Biochemist: An arginine on a helix of ClpS, the ATP-dependent Clp protease adapter protein from the Terrabacteria group, faces a cluster of acidic side chains on our antibody Fv.

The target sequence is: MPTTSTPPTTLTAAAPTLPVEAPDADVEEHTDLDQPWNVIVWNDPVTLMSYVVYVLRKLFGYDEATATQLMLQVHHEGKAVVASEPREKAEHYVSRLHAHGLHATLSRA

The starting Fv is: VH: QVQLVQSGAEVKKPGASVKVSCKASGYTLTNDDVNWVRQAPGQGLEWMGEIQIDSGSTYYDEKFQGRVTMTRDTSISTAYMELSRLRSDDTAVYYCARDQLVENILNLYWGQGTTVTVSS VL: DIQMTQSPSFLSASVGDRVTITCRASQSIQDFLAWYQQKPEKAPKRLIYKASTLESGVPSRFSGSGSGTEFTLTISSLQPEDFATYYCQQDLGDSWTFGQGTKLEIK

A model of the two together, with the target as the first chain:
């Protein structure tokens, strides 16, 4: 029954870990129809840290402190979730990130 | 040398549609954002919307929602803007503008403009 | 929507003058502000982006300043080729918004 989706009962469940604790209204309210998608930026050894901050400020409207925090996560942890959105909007952001030269993907939350 | 070459001038009647093309040369149109801007005679610049070439995703200014369609054909490095249900105040020069990323620098290029005249 | 308001709408000046054009945003756009020059029958040309960064090949007599909601384009000593219409533009997020333009004419 694993395909059964692991029981998030697993309390466990790590990833679930996060949303379970902090019920992000967007995430919890739309599990089936508007299920959020994570926009993930991946580390790229040739991209300047200051440029990553610039792109995050430009595309998402983050202030410099928030964008820097996300950039540091990208460089130190290899990736960061930079947004969680309904699928079409997440795909939009991934496309914009690609147009700005960043490595980005999306995945279900 | 990067160039954006737009299709030629058009004369249309009210109620018709127009489709303007914007072809990139000097490189392949891949991950660019393409913006469309128009300028009526004697007036300022008016942004119409954008298309992400990678996904085909679009975002239109509210004023044009429902009348504008932006598309692309990556196999020929061309973006398109179609405006429907034309009226006389759609008479303008229509520009495409695109950012090309080169080594972490976004270089902005403009097409030469396409004059669209809408008259009875 | 972010509104961009330029001042003045028209400006008459002589070669050698110092010229200043102001642009105001209805809400903070950080430094996501560009300045364009447009001559008759030509596409706009970006002069400045990120509020104060000159495009390659733009003469140093052009400068930009400001952040947040108020921005200024300065031409320190006007040259004959500088008579044109100037636009500010915001590009924060998914949309562009242009100011209404400032036409700079020869006095």
């Amino acid at each position: 029954m694993p395909t059964t989706s692991t029981p998030p009962t697993t309390l466990t469940a790590a990833a679930p870990t996060l949303p379970v604790e902090a019920p992000d209204a967007d995430v919890e309210e739309h599990t089936d129809l508007d299920q959020p998608w994570n926009v993930i930026v991946w580390n790229d050894p040739v991209t300047l840290m200051s440029y990553v901050v610039y792109v995050l400020r430009k595309l998402f409207g983050y202030d410099e402190a928030t964008a820097t925090q996300l950039m540091l996560q990208v460089h130190h942890e290899g990736k960061a979730v930079v947004a969680s959105e309904p699928r079409e909007k997440a795909e939009h952001y991934v496309s914009r990130l690609h147009a700005h030269g960043l490595h980005a993907t999306l995945s279900r939350a | 040398q990067v160039q954006l070459v737009q299709s030629g001038a058009e004369v249309k009647k009210p109620g018709a549609s127009v489709k303007v093309s914007c072809k990139a040369s000097g490189y392949t149109l891949t991950n660019d954002d393409v913006n469309w801007v128009r300028q009526a005679p004697g007036q300022g610049l008016e942004w119409m919307g954008e298309i992400q070439i990678d996904s085909g995703s679009t975002y239109y200014d509210e004023k044009f929602q429902g009348r504008v369609t932006m598309t692309r054909d990556t196999s020929i490095s061309t973006a398109y803007m179609e405006l429907s249900r034309l009226r006389s105040d759609d008479t303008a020069v229509y520009y495409c503008a695109r950012d090309q990323l080169v080594e972490n620098i976004l270089n902005l290029y403009w097409g030469q403009g396409t004059t669209v005249t809408v008259s009875s | 929507d972010i509104q961009m308001t330029q001042s003045p709408s028209f400006l008459s000046a002589s070669v050698g003058d110092r010229v200043t054009i102001t642009c105001r945003a209805s809400q903070s756009i950080q430094d996501f502000l560009a300045w364009y020059q447009q001559k008759p029958e030509k596409a706009p040309k970006r002069l400045i982006y990120k509020a104060s960064t000159l495009e390659s090949g733009v003469p140093s007599r052009f400068s930009g300043s400001g952040s947040g909601t108020e921005f200024t384009l300065t031409i320190s000593s006007l040259q004959p080729e500088d008579f044109a219409t100037y636009y500010c533009q915001q590009d924060l997020g998914d949309s562009w918004t242009f100011g209404q333009g400032t036409k700079l004419e020869i006095k």

How should I read the comparisons?

Structural biologist: Every structure and binding verdict here is computed, with no experiment behind it. Numbering runs sequentially along each chain. Binder residues carry VH or VL, and the rest, like that arginine, Arg96, belong to ClpS.

Biochemist: VL Asp31, in CDR-L1, forms a salt bridge with Arg57. Would the VL D31R mutant lose grip on the target?

Structural biologist: Yes, its predicted grip loosens greatly, and no reliable binding orientation emerges. An attraction probably becomes a repulsion between arginines. The starting design remains our baseline.

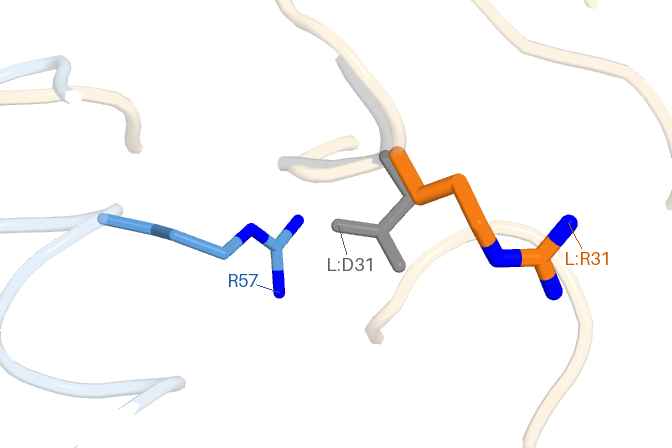
VL D31R beside Arg57, with the old side chain gray, the new one orange and the target blue. Only one of the repeated predictions is pictured each time, with dashes for its possible hydrogen bonds; a bond that most other predictions lack is treated as absent in the text.

Biochemist: VH Leu101, in CDR-H3, rests against His100. Does binding get worse or better with VH L101A?

Structural biologist: Far better, by prediction, so this becomes the baseline. Alanine still touches His100, while VH Asn104 gains backbone partners for hydrogen bonding at Val46 and Leu48. The VH Glu50 salt bridge to Arg96 is among the losses, but the smaller side chain may let CDR-H3 settle closer.

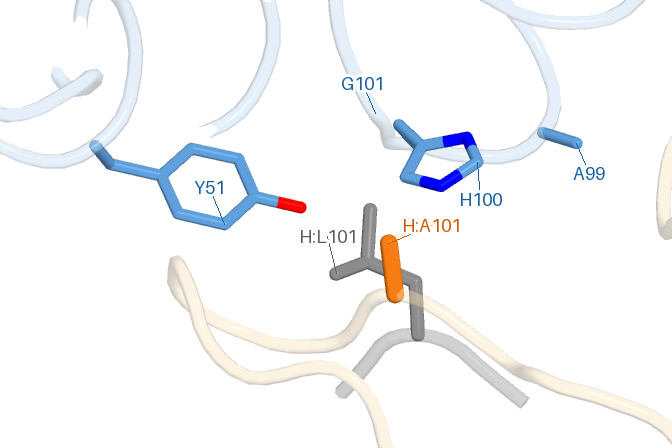
VH L101A with target residues Tyr51, Ala99 and His100.

Biochemist: VH Gln52, in CDR-H2, hydrogen-bonds to His92 and touches Ser95. How do you rate VH Q52L?

Structural biologist: Most likely neutral in the model, so we keep glutamine. Leucine lies against His92, Ser95 and Arg96. VH Glu50 regains its salt bridge while VL Asp91 loses its own to Lys58, so gains and losses may cancel.

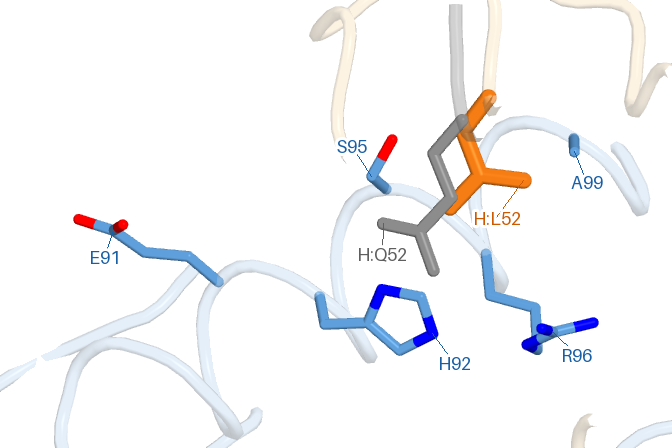
VH Q52L with target residues His92, Ser95 and Arg96.

Biochemist: VH Asp33, in CDR-H1, pairs with the charge of Arg96. What happens to affinity with VH D33E?

Structural biologist: Predicted affinity rises sharply, and the substitution joins the baseline. The salt bridge persists while its surroundings rearrange: VH Glu50 replaces VH Gln52 and VL Asp94 in hydrogen-bonding to His92, and VH Gln52 now leans on Arg96. Glutamate's extra methylene plausibly gives the charge pair a spacing that suits its neighbours.

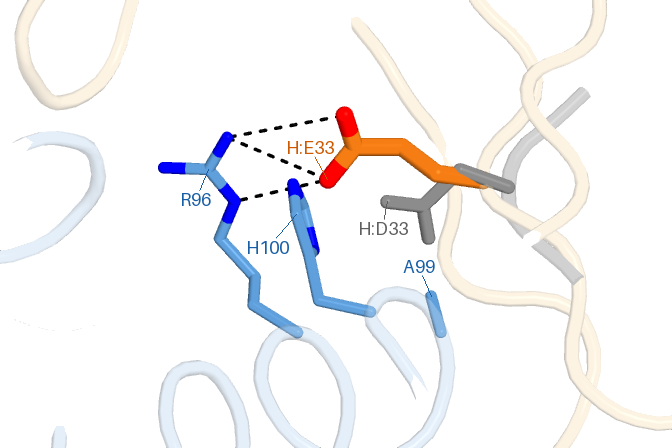
VH D33E with target residues Arg96, Ala99 and His100.

Biochemist: Next door, VH Asp32 only grazes Ala99. Would VH D32A loosen the grip?

Structural biologist: No, the modelled grip tightens, and we carry this forward. Alanine also makes little contact, but VH Ala101 gains a main-chain hydrogen bond with the Ala99 backbone. The benefit may be indirect, from removing a charge that has no partner on the target.

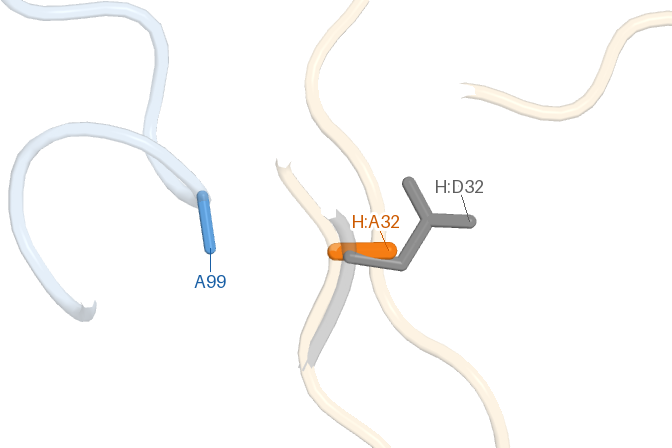
VH D32A beside target residue Ala99.

Biochemist: VL Phe32, in CDR-L1, nestles against Tyr54, Arg57 and Lys58. Is binding worse or better with VL F32Q?

Structural biologist: Far worse, the prediction says. The Fv docks differently, with glutamine just brushing Arg57 and Tyr62. The ring probably offers a broad surface for the tyrosine and the hydrocarbon stems of the basic residues, which a flexible amide cannot match.

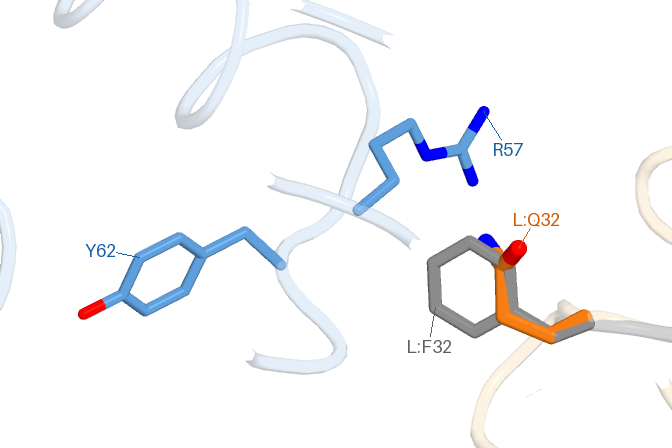
VL F32Q with target residues Arg57 and Tyr62.

Biochemist: VH Leu106, in CDR-H3, contacts Lys58 and His100. How would you rate VH L106H?

Structural biologist: Harmful, as computed. Histidine keeps the His100 contact and hydrogen-bonds to Tyr51, but leaves Lys58, and VH Asn104 lets go of Leu48. A polar ring seems to fit this space less well than leucine, despite the new bond.

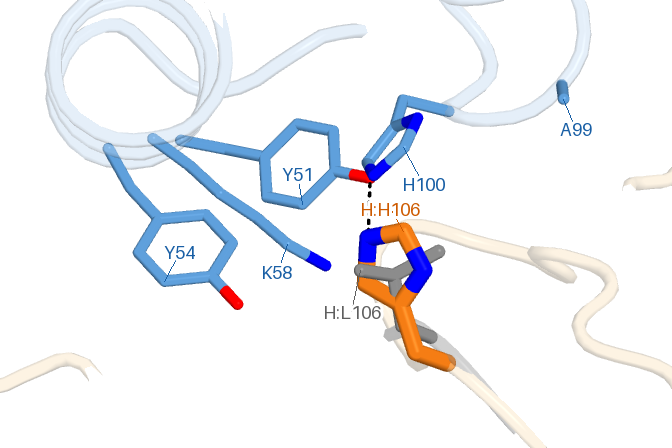
VH L106H with target residues Tyr51, Lys58 and His100.

Biochemist: VL Asp91, in CDR-L3, makes a salt bridge with Lys58. What does VL D91S do to affinity?

Structural biologist: Expected affinity falls steeply, and the Fv cannot be placed with any certainty. Serine is short and uncharged, so it presumably leaves the lysine without a countercharge among the nonpolar side chains around it.

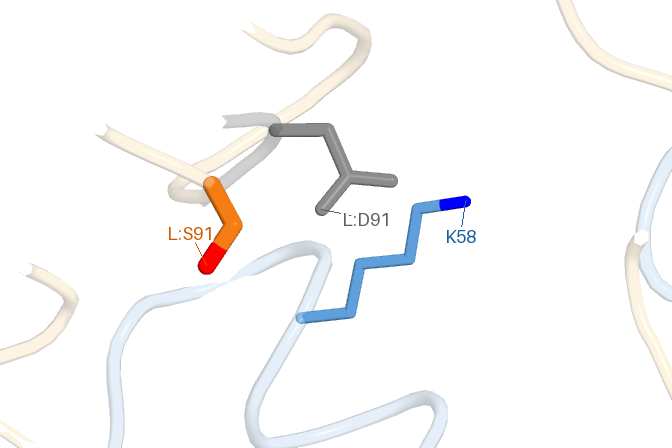
VL D91S beside target residue Lys58.

Biochemist: In the present baseline, VH Gln52 lies against His92, Ser95 and Arg96. Would VH Q52L lose grip in this setting?

Structural biologist: Yes, the predicted grip loosens greatly. Leucine touches the same residues, VL Asp94 gains a salt bridge to Arg96, and VH Leu106 loses Lys58, which hardly explains so large a drop. The substitution is neutral before VH D33E and D32A, so its effect apparently depends on the background.

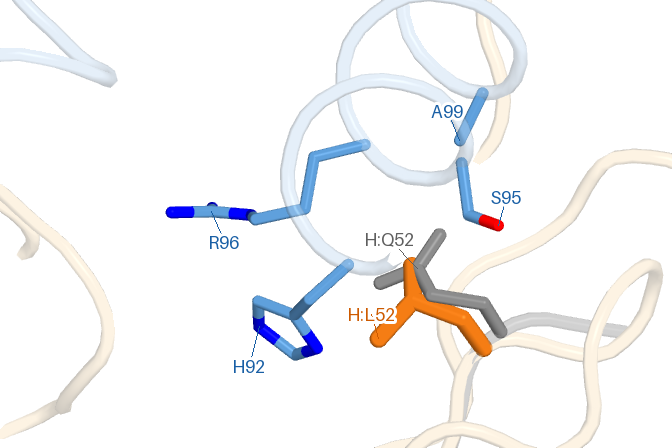
VH Q52L with target residues His92, Ser95, Arg96 and Ala99.

Biochemist: VL Asp94, in CDR-L3, hydrogen-bonds to Tyr93 in the baseline. Does VL D94L make binding worse or better?

Structural biologist: Most likely neither, by prediction, and aspartate stays. Leucine rests on the same tyrosine, so nonpolar contact may make up for the missing hydrogen bond.

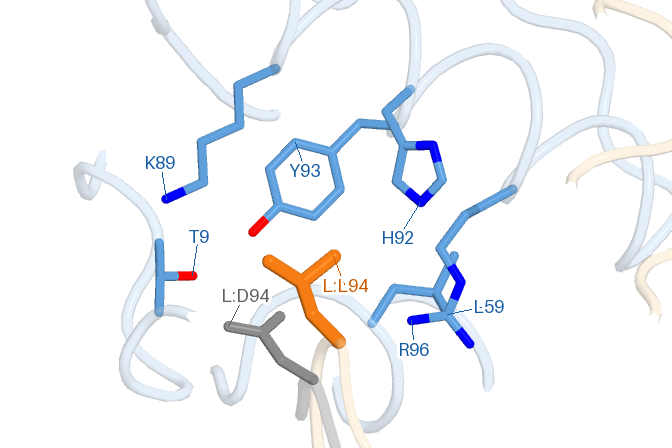
VL D94L with target residues His92, Tyr93 and Arg96.

Biochemist: VH Tyr59, in CDR-H2, sits against Met1 and His92. What is your rating of VH Y59E?

Structural biologist: Harmful, according to the model. Glutamate loses Met1 and scarcely reaches His92, and VH Asn104 no longer packs against Leu48. The aromatic ring probably supplies surface that a smaller, charged side chain lacks.

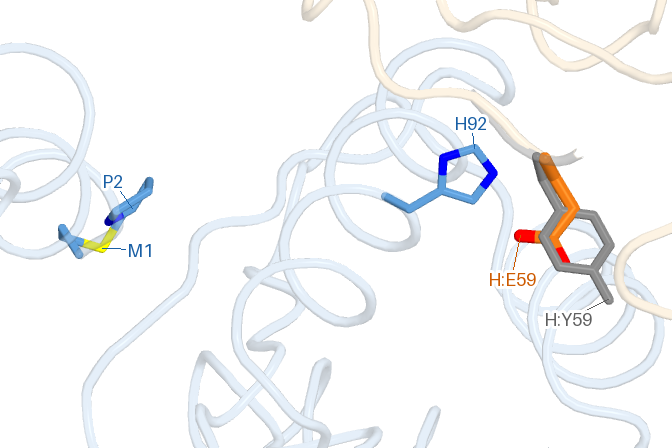
VH Y59E with target residues Met1, Pro2 and His92.

Biochemist: VH Asn31, in CDR-H1, touches His98. What happens to affinity when VH N31K goes in?

Structural biologist: Computed affinity holds steady, so the baseline stands. Lysine touches His98 too, which suggests that this contact needs no amide and tolerates a positive charge.

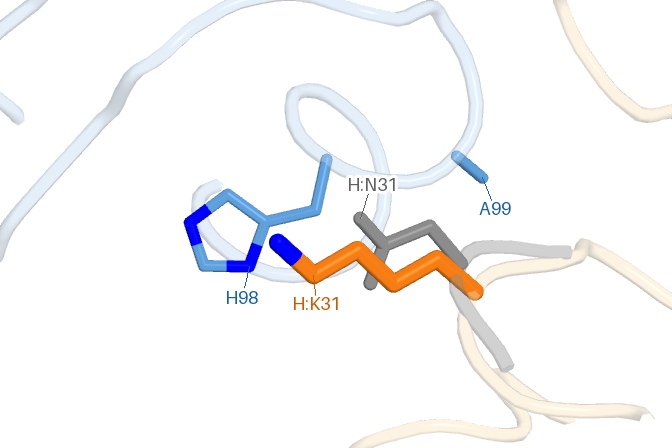
VH N31K with target residues His98 and Ala99.

Biochemist: VH Ala101 contacts His100 and bonds backbone to backbone with Ala99. Would the VH A101V mutant lose grip?

Structural biologist: No, its predicted grip is about the same, and we keep alanine. Valine retains His100, though the backbone bond goes, as do the contacts of VH Asn104 with Leu48 and Tyr51. Those contacts alone therefore cannot explain alanine's advantage over leucine. The position may simply have room for a compact side chain but little more.

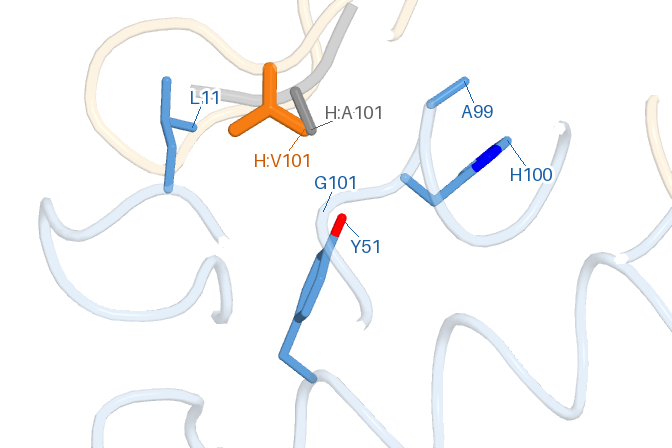
VH A101V with target residues Tyr51, Ala99 and His100.

Biochemist: VL Gln30, in CDR-L1, hydrogen-bonds to Arg57 and the backbone of Tyr62. Is binding worse or better with VL Q30W?

Structural biologist: Worse, the model indicates. The Fv takes another orientation, with tryptophan against Glu88, Lys89 and His92. The bulky indole probably cannot reproduce glutamine's hydrogen bonds at the original site.

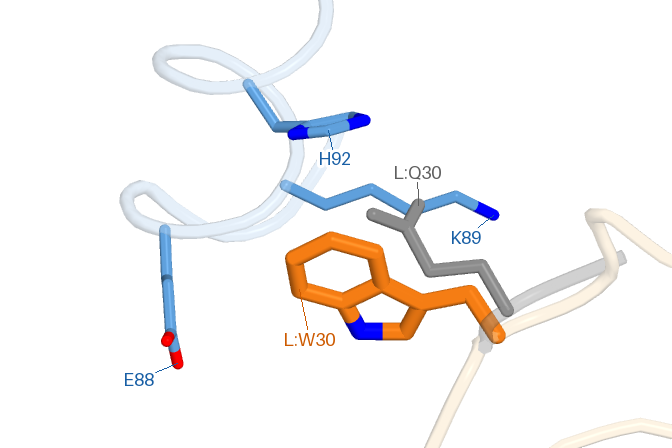
VL Q30W with target residues Glu88, Lys89 and His92.

Biochemist: VL Asp31 still has its salt bridge to Arg57. How do you rate VL D31W?

Structural biologist: Very harmful, by prediction. Tryptophan lies against Arg57 and Asp63, but the salt bridge is gone, and VH contacts with Lys58, His92 and His98 drop away. Since arginine also fares badly here, the negative charge is probably what matters.

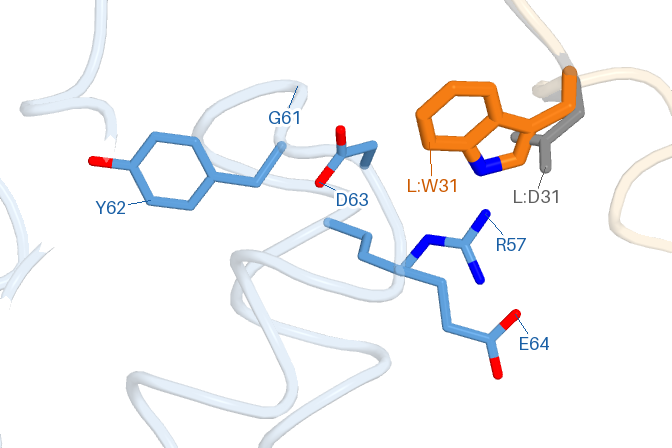
VL D31W with target residues Arg57, Tyr62 and Asp63.

Biochemist: VH Thr58, in CDR-H2, makes only glancing contact with His92. What does VH T58F do to affinity?

Structural biologist: Predicted affinity is essentially unchanged, and threonine stays. Phenylalanine also just skims His92, so its added bulk seems to find little to engage.

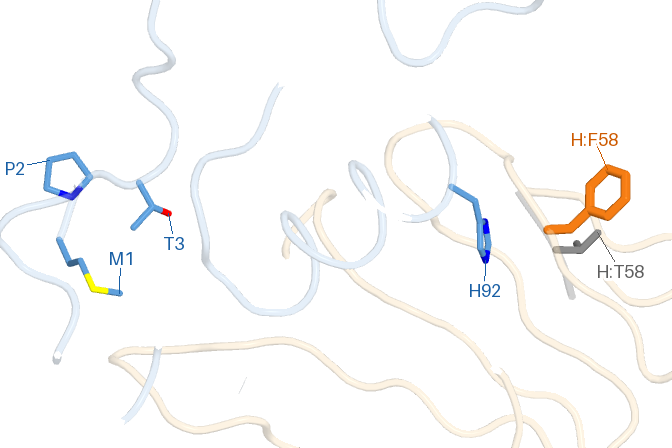
VH T58F with target residues Met1, Pro2, Thr3 and His92.

Biochemist: Which design comes out best overall?

Structural biologist: The one combining VH D32A, D33E and L101A with an unchanged VL. It is predicted to bind far better than the start, and its interface is modelled with confidence.

Its sequence is: VH: QVQLVQSGAEVKKPGASVKVSCKASGYTLTNAEVNWVRQAPGQGLEWMGEIQIDSGSTYYDEKFQGRVTMTRDTSISTAYMELSRLRSDDTAVYYCARDQAVENILNLYWGQGTTVTVSS VL: DIQMTQSPSFLSASVGDRVTITCRASQSIQDFLAWYQQKPEKAPKRLIYKASTLESGVPSRFSGSGSGTEFTLTISSLQPEDFATYYCQQDLGDSWTFGQGTKLEIK

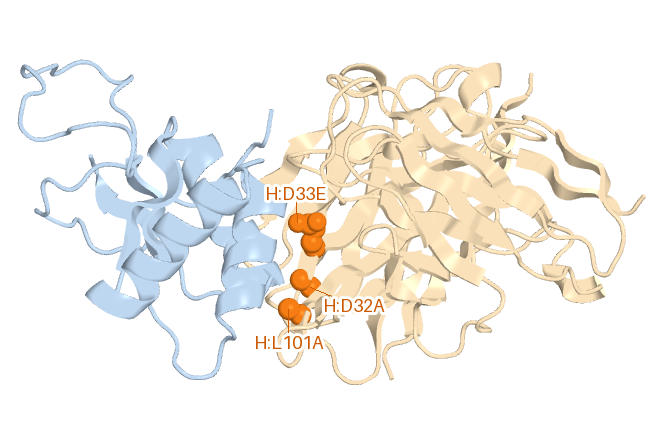
The whole final complex, with ClpS pale blue, the Fv pale orange and the side chains that differ from the start as orange spheres.

Biochemist: So what does this target want from a binder?

Structural biologist: The predictions favor an acidic partner for each basic residue at the heart of the site: VL Asp31 for Arg57, VL Asp91 for Lys58, and VH Glu33 for Arg96, where glutamate does much better than aspartate. Around those pairs, they favor aromatic rings at VL 32 and VH 59, leucine at VH 106, and glutamine at VL 30 and, in the final background, VH 52. Small side chains suit the region facing Ala99 and His100, with alanine at VH 32 and alanine or valine at VH 101.

VH 31, VH 58 and VL 94 each tolerate the substitution tried, without a predicted gain. The models argue against removing the acids that face Arg57 and Lys58, exchanging the aromatic rings or VH Leu106 for polar residues, and putting tryptophan in place of the polar contacts of CDR-L1.